The target was a TonB C-terminal domain-containing protein from Acidobacteriota.

Target sequence: MRSGVLYLAFILALSFHLAHAQNTTVSSSSERKVSSRVAPVYPELARKMHIHGVVKVEATVRPNGSVKSSRVLGGSPVLVEAAQDAVSKWKFEQAQSETTEIVQVGFEGSQ

Starting minibinder sequence: SRERNLKTAKKAKKVIEEAAENKDDLAKLRKLHRKLLGLMAELADEPENFDFIEEFLAQALKPMLGKFNEDAYNKAKKIIEKFIEKLKQ

Computed backbone of the complex, before any changes:
Amino acid sequence: MRSGVLYLAFILALSFHLAHAQNTTVSSSSERKVSSRVAPVYPELARKMHIHGVVKVEATVRPNGSVKSSRVLGGSPVLVEAAQDAVSKWKFEQAQSETTEIVQVGFEGSQ
Amino acid sequence: SRERNLKTAKKAKKVIEEAAENKDDLAKLRKLHRKLLGLMAELADEPENFDFIEEFLAQALKPMLGKFNEDAYNKAKKIIEKFIEKLKQ
């Protein structure tokens, strides 16, 4: 009886810690602020088949803030092109040199 | 309908074949893969096609996150041809 309650409390605490770690991980390695963000277009196939998730994109960003190129670090093959298309239209704050920025693009369900 | 599914599947086969003929043109391959996803979305109007679509996505599209993969395209062609034959029966 007591063992089951202890495991449940531990699992809840662990879940809270993992959520904080994920947020910290998402913001790491990037010091450039996104100045203009374009929402991705949810792919029709993904909508119909109820495919959702997060696509991790590495963007090469010019000094003026425009996206020069990108590559996918992870995500569903159905979502990756929509994520890259959205990121290609983002603008970042200006910097003195070209930088590499890691961003996440979420697809949370039917839109 | 069987007739619409068959027409869409034949278009998808042609897209796969065109992609295999353009393995060095990454921009064209990206356009063709986008067209292929649109054709799968047409098939997804009918839930009985989901098993085919899931197999096709897993076997053909998952490897396409990198360079041209001839094995993935050959498998995609085989999977789509099997689906076409099923629709004719």

Every structure and every effect on binding described here was computed by a predictive model, and none was measured.

## Positions 44 and 57

The first mutant changed the binder's A to I at position 44 and L to M at position 57, and predicted binding was reduced. In helix 2, I44 reached beyond target K48 to L45 and M49, while in helix 3, M57 traded target L45 for M49. Binder R34 lost its salt bridge to target E81, which may have outweighed the added packing. The starting design remained the baseline.

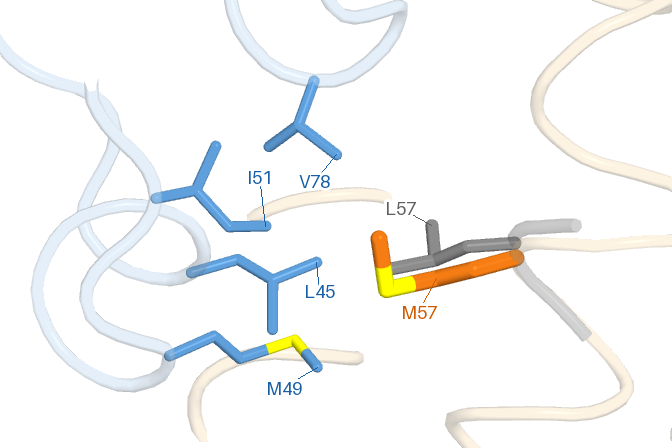
L to M at position 57 beside target L45, M49, I51 and V78, with the old side chain gray, the new one orange and target residues blue. Only one of the repeated predictions is pictured each time, with dashes for its possible hydrogen bonds; the text goes by what most predictions agree on, which may be fewer bonds.

## Positions 37 and 61

With L to H at position 37 and L to V at position 61, predicted affinity was much higher. L37 in helix 2 had only grazed target L45 and V78, whereas the histidine ring settled against both, plausibly filling that hydrophobic patch better. Position 61 still just brushed target P77, and binder H33 took over target E81 from R34. This became the baseline.

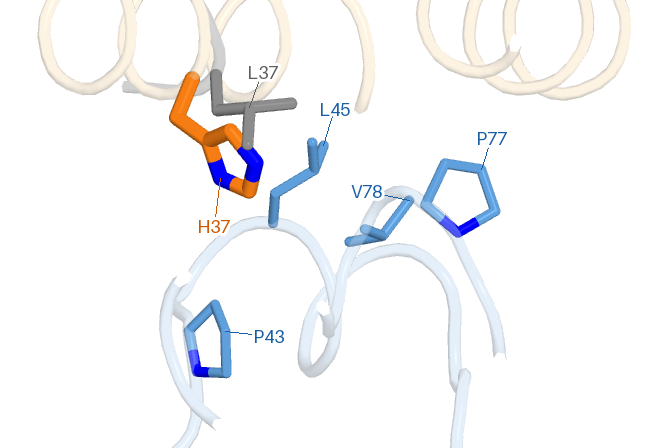
L to H at position 37, with target P43, L45, P77 and V78.

## Positions 34 and 45

Changing R to I at position 34 and D to N at position 45 gave a far poorer predicted binder. I34 lost arginine's faint contact with target E81, and the salt bridge from position 45 to target K48 became a hydrogen bond. Binder H37 also left its patch. Charges complementing the target probably mattered, and the baseline kept both.

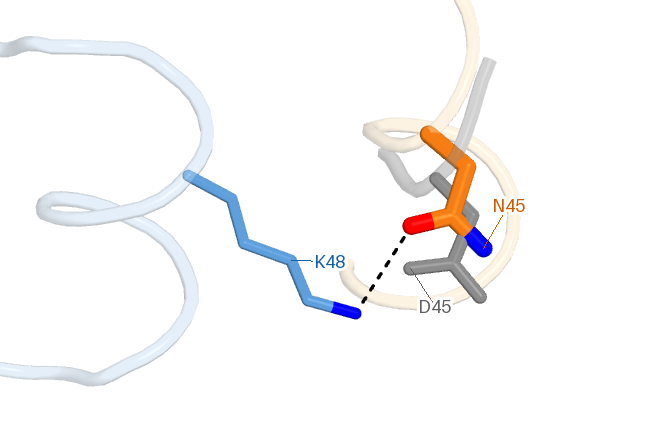
D to N at position 45, with target K48.

## Positions 54, 69 and 88

Next came E to M at position 54, N to D at position 69 and K to E at position 88. Predicted binding was improved. E54 in helix 3 had touched only target M49; methionine added I51 and P77, a greasy surface likely to suit it better than a charge. The other two positions made no lasting target contact, and binder R34 regained its salt bridge to target E81. All three mutations were carried forward, their separate effects unknown.

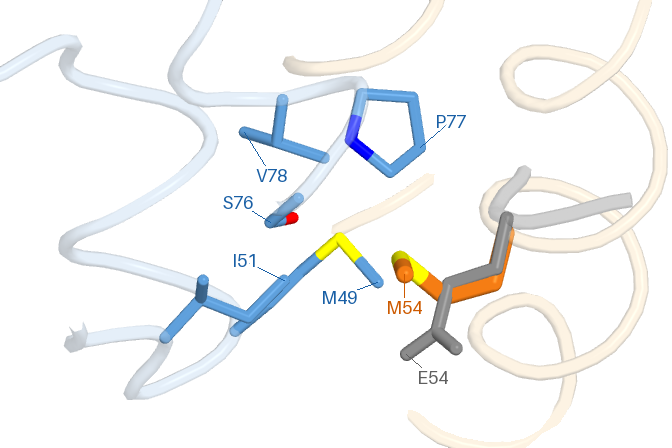
E to M at position 54, with target M49, I51, S76, P77 and V78.

## Positions 57 and 58

For L to F at position 57 with A to P at position 58, the predicted effect was negative. F57 added target V78 to its P77 contact, and P58 moved closer to P77. But binder H33 and R34 lost their polar bonds to target E81. Proline, which lacks a backbone amide hydrogen, may have strained helix 3. The baseline stood.

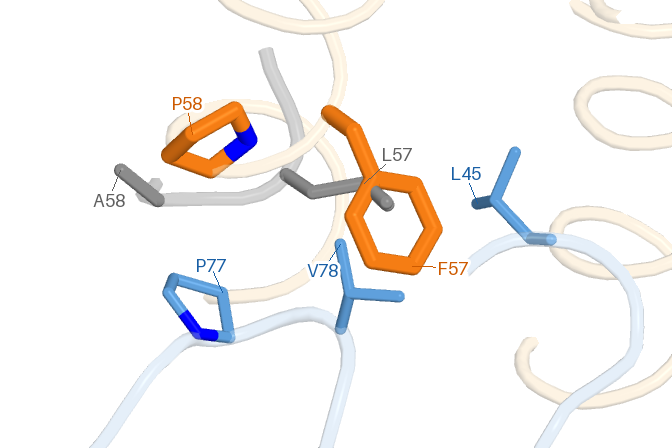
L to F at position 57 and A to P at position 58, with target L45, P77 and V78.

## Positions 34, 57 and 61

R to N at position 34, L to Y at position 57 and V to W at position 61 were together expected to reduce affinity sharply. Y57 covered more of the target, and W61 moved from target P77 to hydrogen-bond with E81. Yet the short, neutral N34 gave up the salt bridges to target E81 and D85, and the new rings perhaps pushed binder H37 off target V78. None was kept.

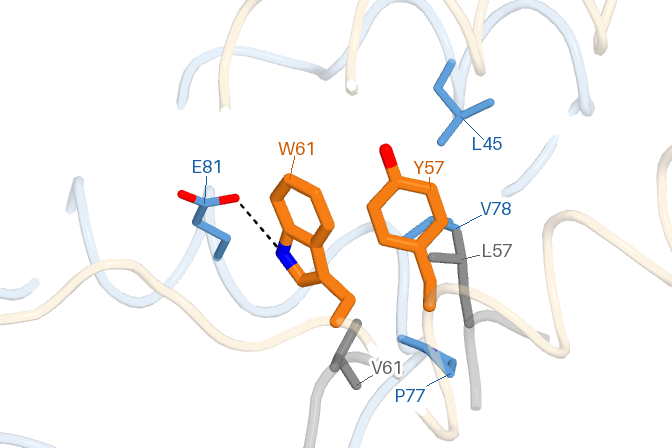
L to Y at position 57 and V to W at position 61, with target L45, P77, V78 and E81.

## Positions 29 and 33

L to R at position 29 plus H to F at position 33 made a better predicted binder. Position 29 stayed clear of the target, while F33 lay against target E81 without histidine's hydrogen bond. Binder R30 gave up a salt bridge to target D85 and rested on Q84, and V61 replaced L65 on target V80. These shifts did not clearly explain the gain. The mutant became the baseline.

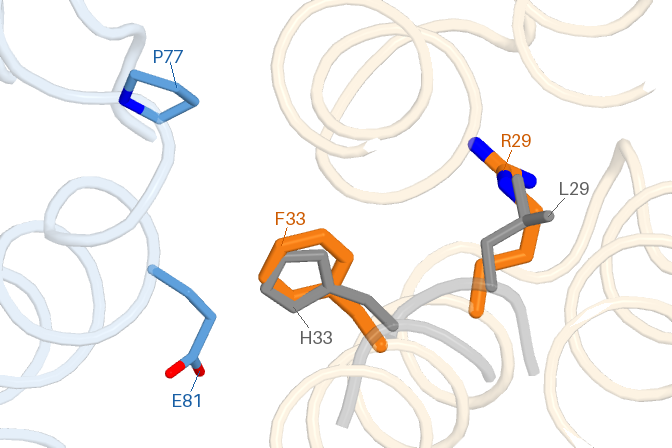
H to F at position 33 and L to R at position 29, with target P77 and E81.

## Positions 37, 40 and 50

Predicted binding was greatly reduced by H to F at position 37, M to L at position 40 and F to Y at position 50. F37 still covered target P43, L45 and V78, but could not make histidine's hydrogen bond to the V78 backbone, one possible cost. L40 stayed on target L45, and Y50 added a hydrogen bond to the target K48 backbone. The baseline was retained.

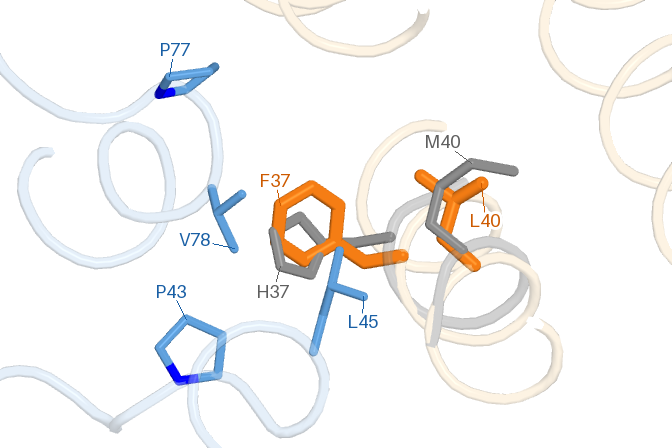
H to F at position 37 and M to L at position 40, with target P43, L45, P77 and V78.

## Positions 37 and 40

With H to V at position 37 and M to Y at position 40, predicted affinity was much lower. Valine, seemingly too short for the patch, kept target L45 but lost P43 and V78. Y40 reached only L45, as methionine had, and binder R30 lost its polar bonds to target E81 and Q84. Both mutations were dropped.

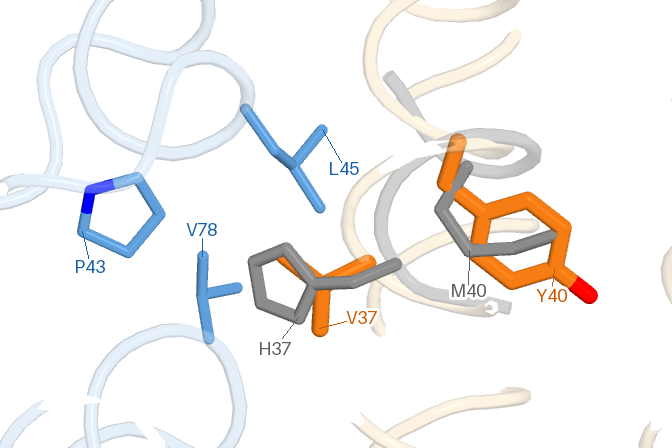
H to V at position 37 and M to Y at position 40, with target P43, L45 and V78.

## Positions 34, 37 and 40

Combining R to K at position 34, H to L at position 37 and M to I at position 40 had a strongly negative predicted effect. K34 kept the salt bridge to target D85 but not E81, while I40 stayed on target L45. As in the starting design, L37 merely skimmed target L45 and V78, suggesting a poor fit. The baseline stayed.

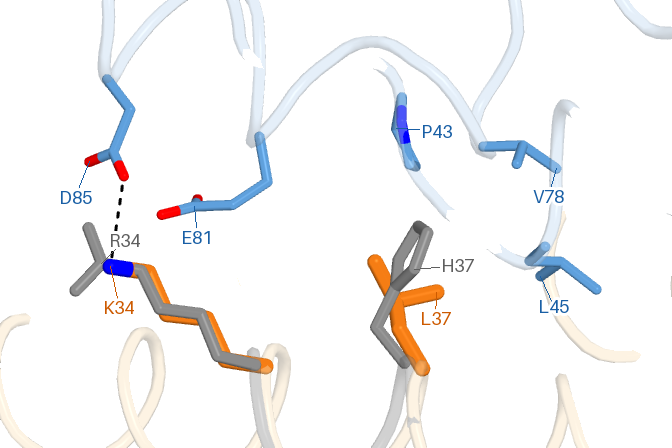
R to K at position 34 and H to L at position 37, with target P43, L45, V78, E81 and D85.

## Positions 33 and 40

F to H at position 33 with M to L at position 40 left predicted binding essentially unchanged. H33 recovered its hydrogen bond to target E81, and L40 took methionine's place on target L45. Either ring therefore seemed acceptable at position 33, a caution against crediting phenylalanine alone for the earlier gain. The baseline was not replaced.

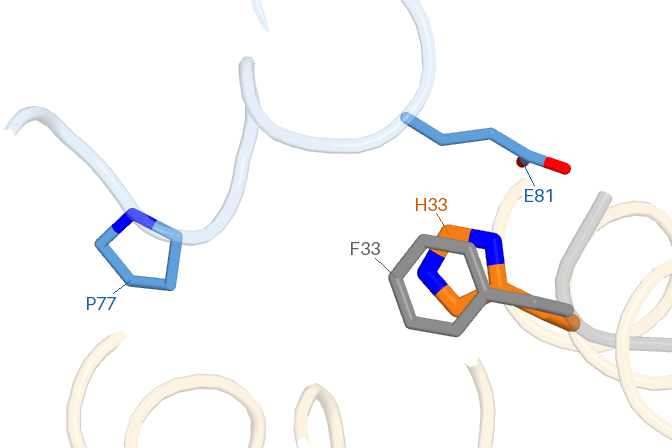
F to H at position 33, with target P77 and E81.

## Positions 37 and 61

After H to M at position 37 and V to A at position 61, predicted affinity was about the same. M37 held target L45 and V78 without the P43 contact or backbone hydrogen bond, and A61 withdrew from target P77 and nearly from V80. So that hydrogen bond appeared dispensable here, perhaps because flexible methionine molded to the patch. The baseline remained.

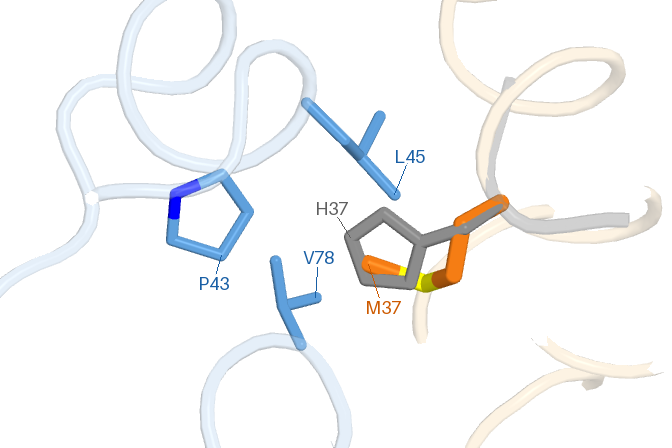
H to M at position 37, with target P43, L45 and V78.

## Positions 33 and 53

The mutant with F to P at position 33 and I to L at position 53 was a much poorer predicted binder. P33 still touched target E81, but binder R30 lost its hold on E81 and Q84, possibly because proline distorted helix 2. L53 kept target M49 and lost L45. Neither mutation was adopted.

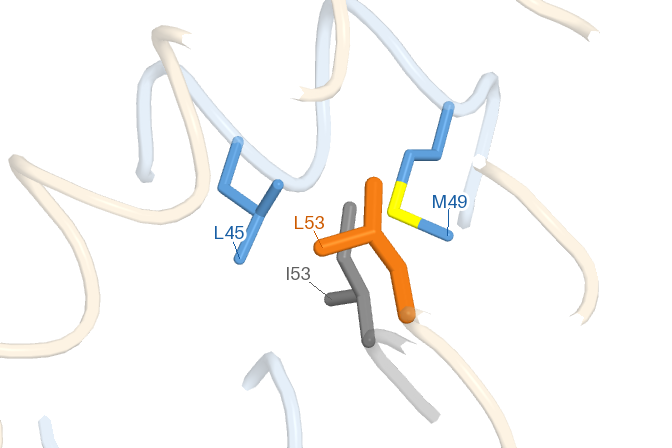
I to L at position 53, with target L45 and M49.

## Positions 53 and 57

I to L at position 53, now with L to M at position 57, was expected to reduce affinity. Again L53 let go of target L45, hinting that isoleucine's branching fitted better. M57 picked up target L45 and V78 but abandoned P77. The baseline held.

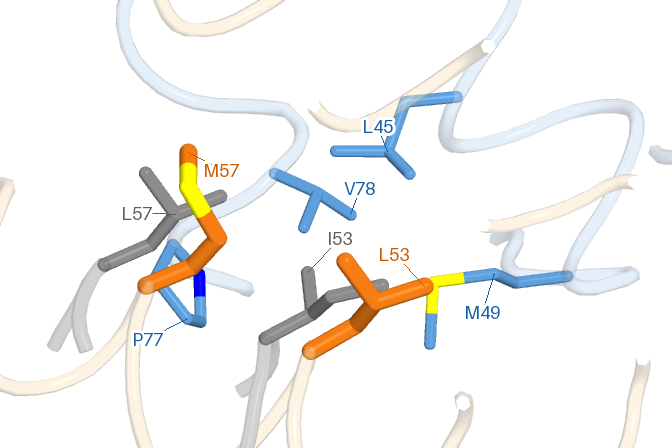
L to M at position 57 and I to L at position 53, with target L45, M49, P77 and V78.

## Positions 30 and 65

R to A at position 30 and L to A at position 65 lowered predicted affinity substantially. R30 had formed a salt bridge with target E81 and a hydrogen bond with Q84, both beyond alanine's reach. A65 no longer leaned on E81, and binder R34 lost its bridge there too. Stripping partners from this glutamate was the likely cost, and the mutant was discarded.

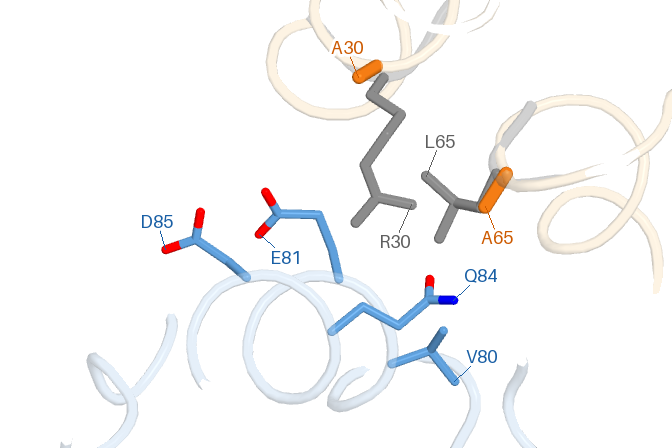
R to A at position 30 and L to A at position 65, with target V80, E81, Q84 and D85.

## Positions 34 and 37

Predicted binding was reduced with R to K at position 34 and H to F at position 37. Lysine kept both salt bridges but no longer lay against target E81, and binder R30 switched from E81 to D85. F37 again covered the patch without bonding to the target backbone. Matching charge and ring shape was apparently insufficient, so the baseline stayed.

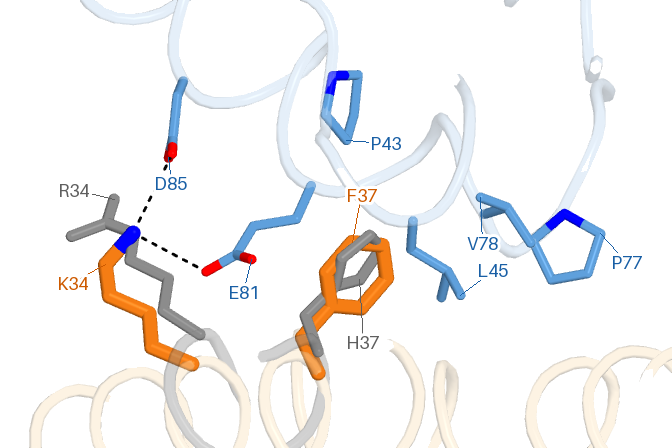
H to F at position 37 and R to K at position 34, with target P43, L45, P77, V78, E81 and D85.

## Positions 30 and 57

For R to F at position 30 with L to V at position 57, the predicted effect was strongly negative. F30 rested on target E81 but lost the salt bridge and the Q84 hydrogen bond. V57 added target V78 to P77, yet extra hydrophobic contact seemingly could not replace those polar bonds. Neither mutation was kept.

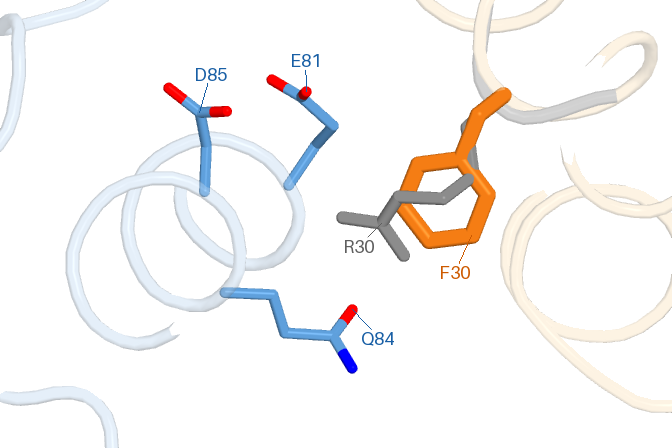
R to F at position 30, with target E81, Q84 and D85.

## Positions 37 and 41

H to V at position 37 and A to V at position 41 yielded a poorer predicted binder. V41 kept alanine's target L45 contact and backbone hydrogen bond to K48, and added packing against target E44 and K48. That apparently did not make up for V37 again losing target P43 and V78. The baseline stood.

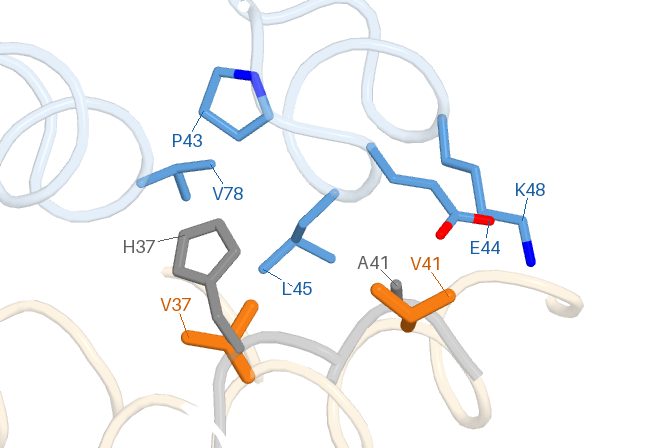
A to V at position 41 and H to V at position 37, with target P43, E44, L45, K48 and V78.

## Positions 45 and 61

With D to E at position 45 and V to L at position 61, predicted affinity was far lower. Binder E45 still formed the salt bridge with target K48, and L61 still sat on target P77 and V80. Both side chains were longer, but the contacts did not explain the drop. The baseline was kept.

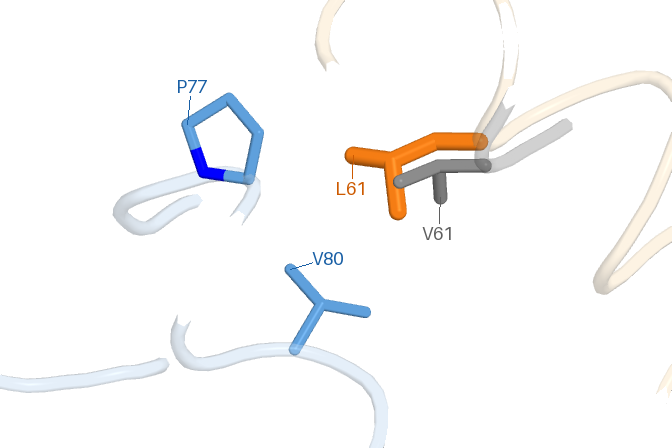
V to L at position 61, with target P77 and V80.

## The best design and what the target wanted

The best design was the baseline reached with the mutations at positions 29 and 33. It carried R29, F33, H37, M54, V61, D69 and E88, had a confidently modelled interface, and was a far better predicted binder than the start.

Final sequence: SRERNLKTAKKAKKVIEEAAENKDDLAKRRKLFRKLHGLMAELADEPENFDFIMEFLAQAVKPMLGKFDEDAYNKAKKIIEKFIEKLEQ

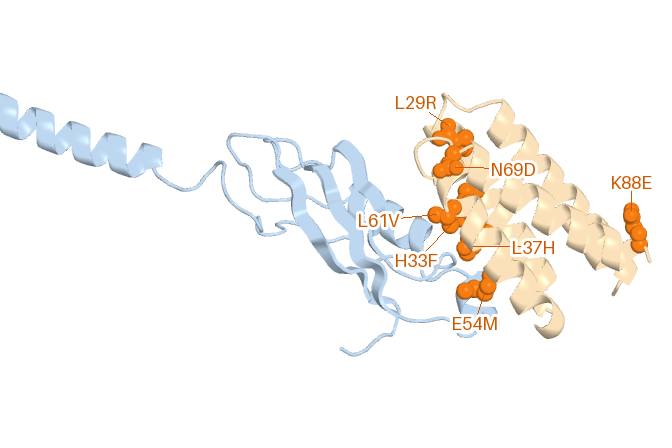
The whole final complex, with the target pale blue, the binder pale orange and side chains that differ from the start as orange spheres.

Since mutations always came in groups, each preference was an inference. The predictions favored binder arginines at positions 30 and 34, facing target E81, Q84 and D85, with F or H at 33 and L at 65 against E81. At the other end, they favored binder D45 paired with target K48.

Between these charges, they favored close hydrophobic packing. Position 37 needed to cover target L45 and V78, with histidine preferred and methionine apparently tolerated. Binder M40, A41, F50, I53 and M54 surrounded target L45 and M49, while L57 and a small residue at 61, V or possibly A, faced target P77 and V80.

The predictions argued against removing the interface charges, putting proline in the binding helices, placing L, V or F at 37, swapping I53 or L57, and enlarging position 61. Even conservative swaps could be costly, and extra contact alone did not ensure better predicted binding.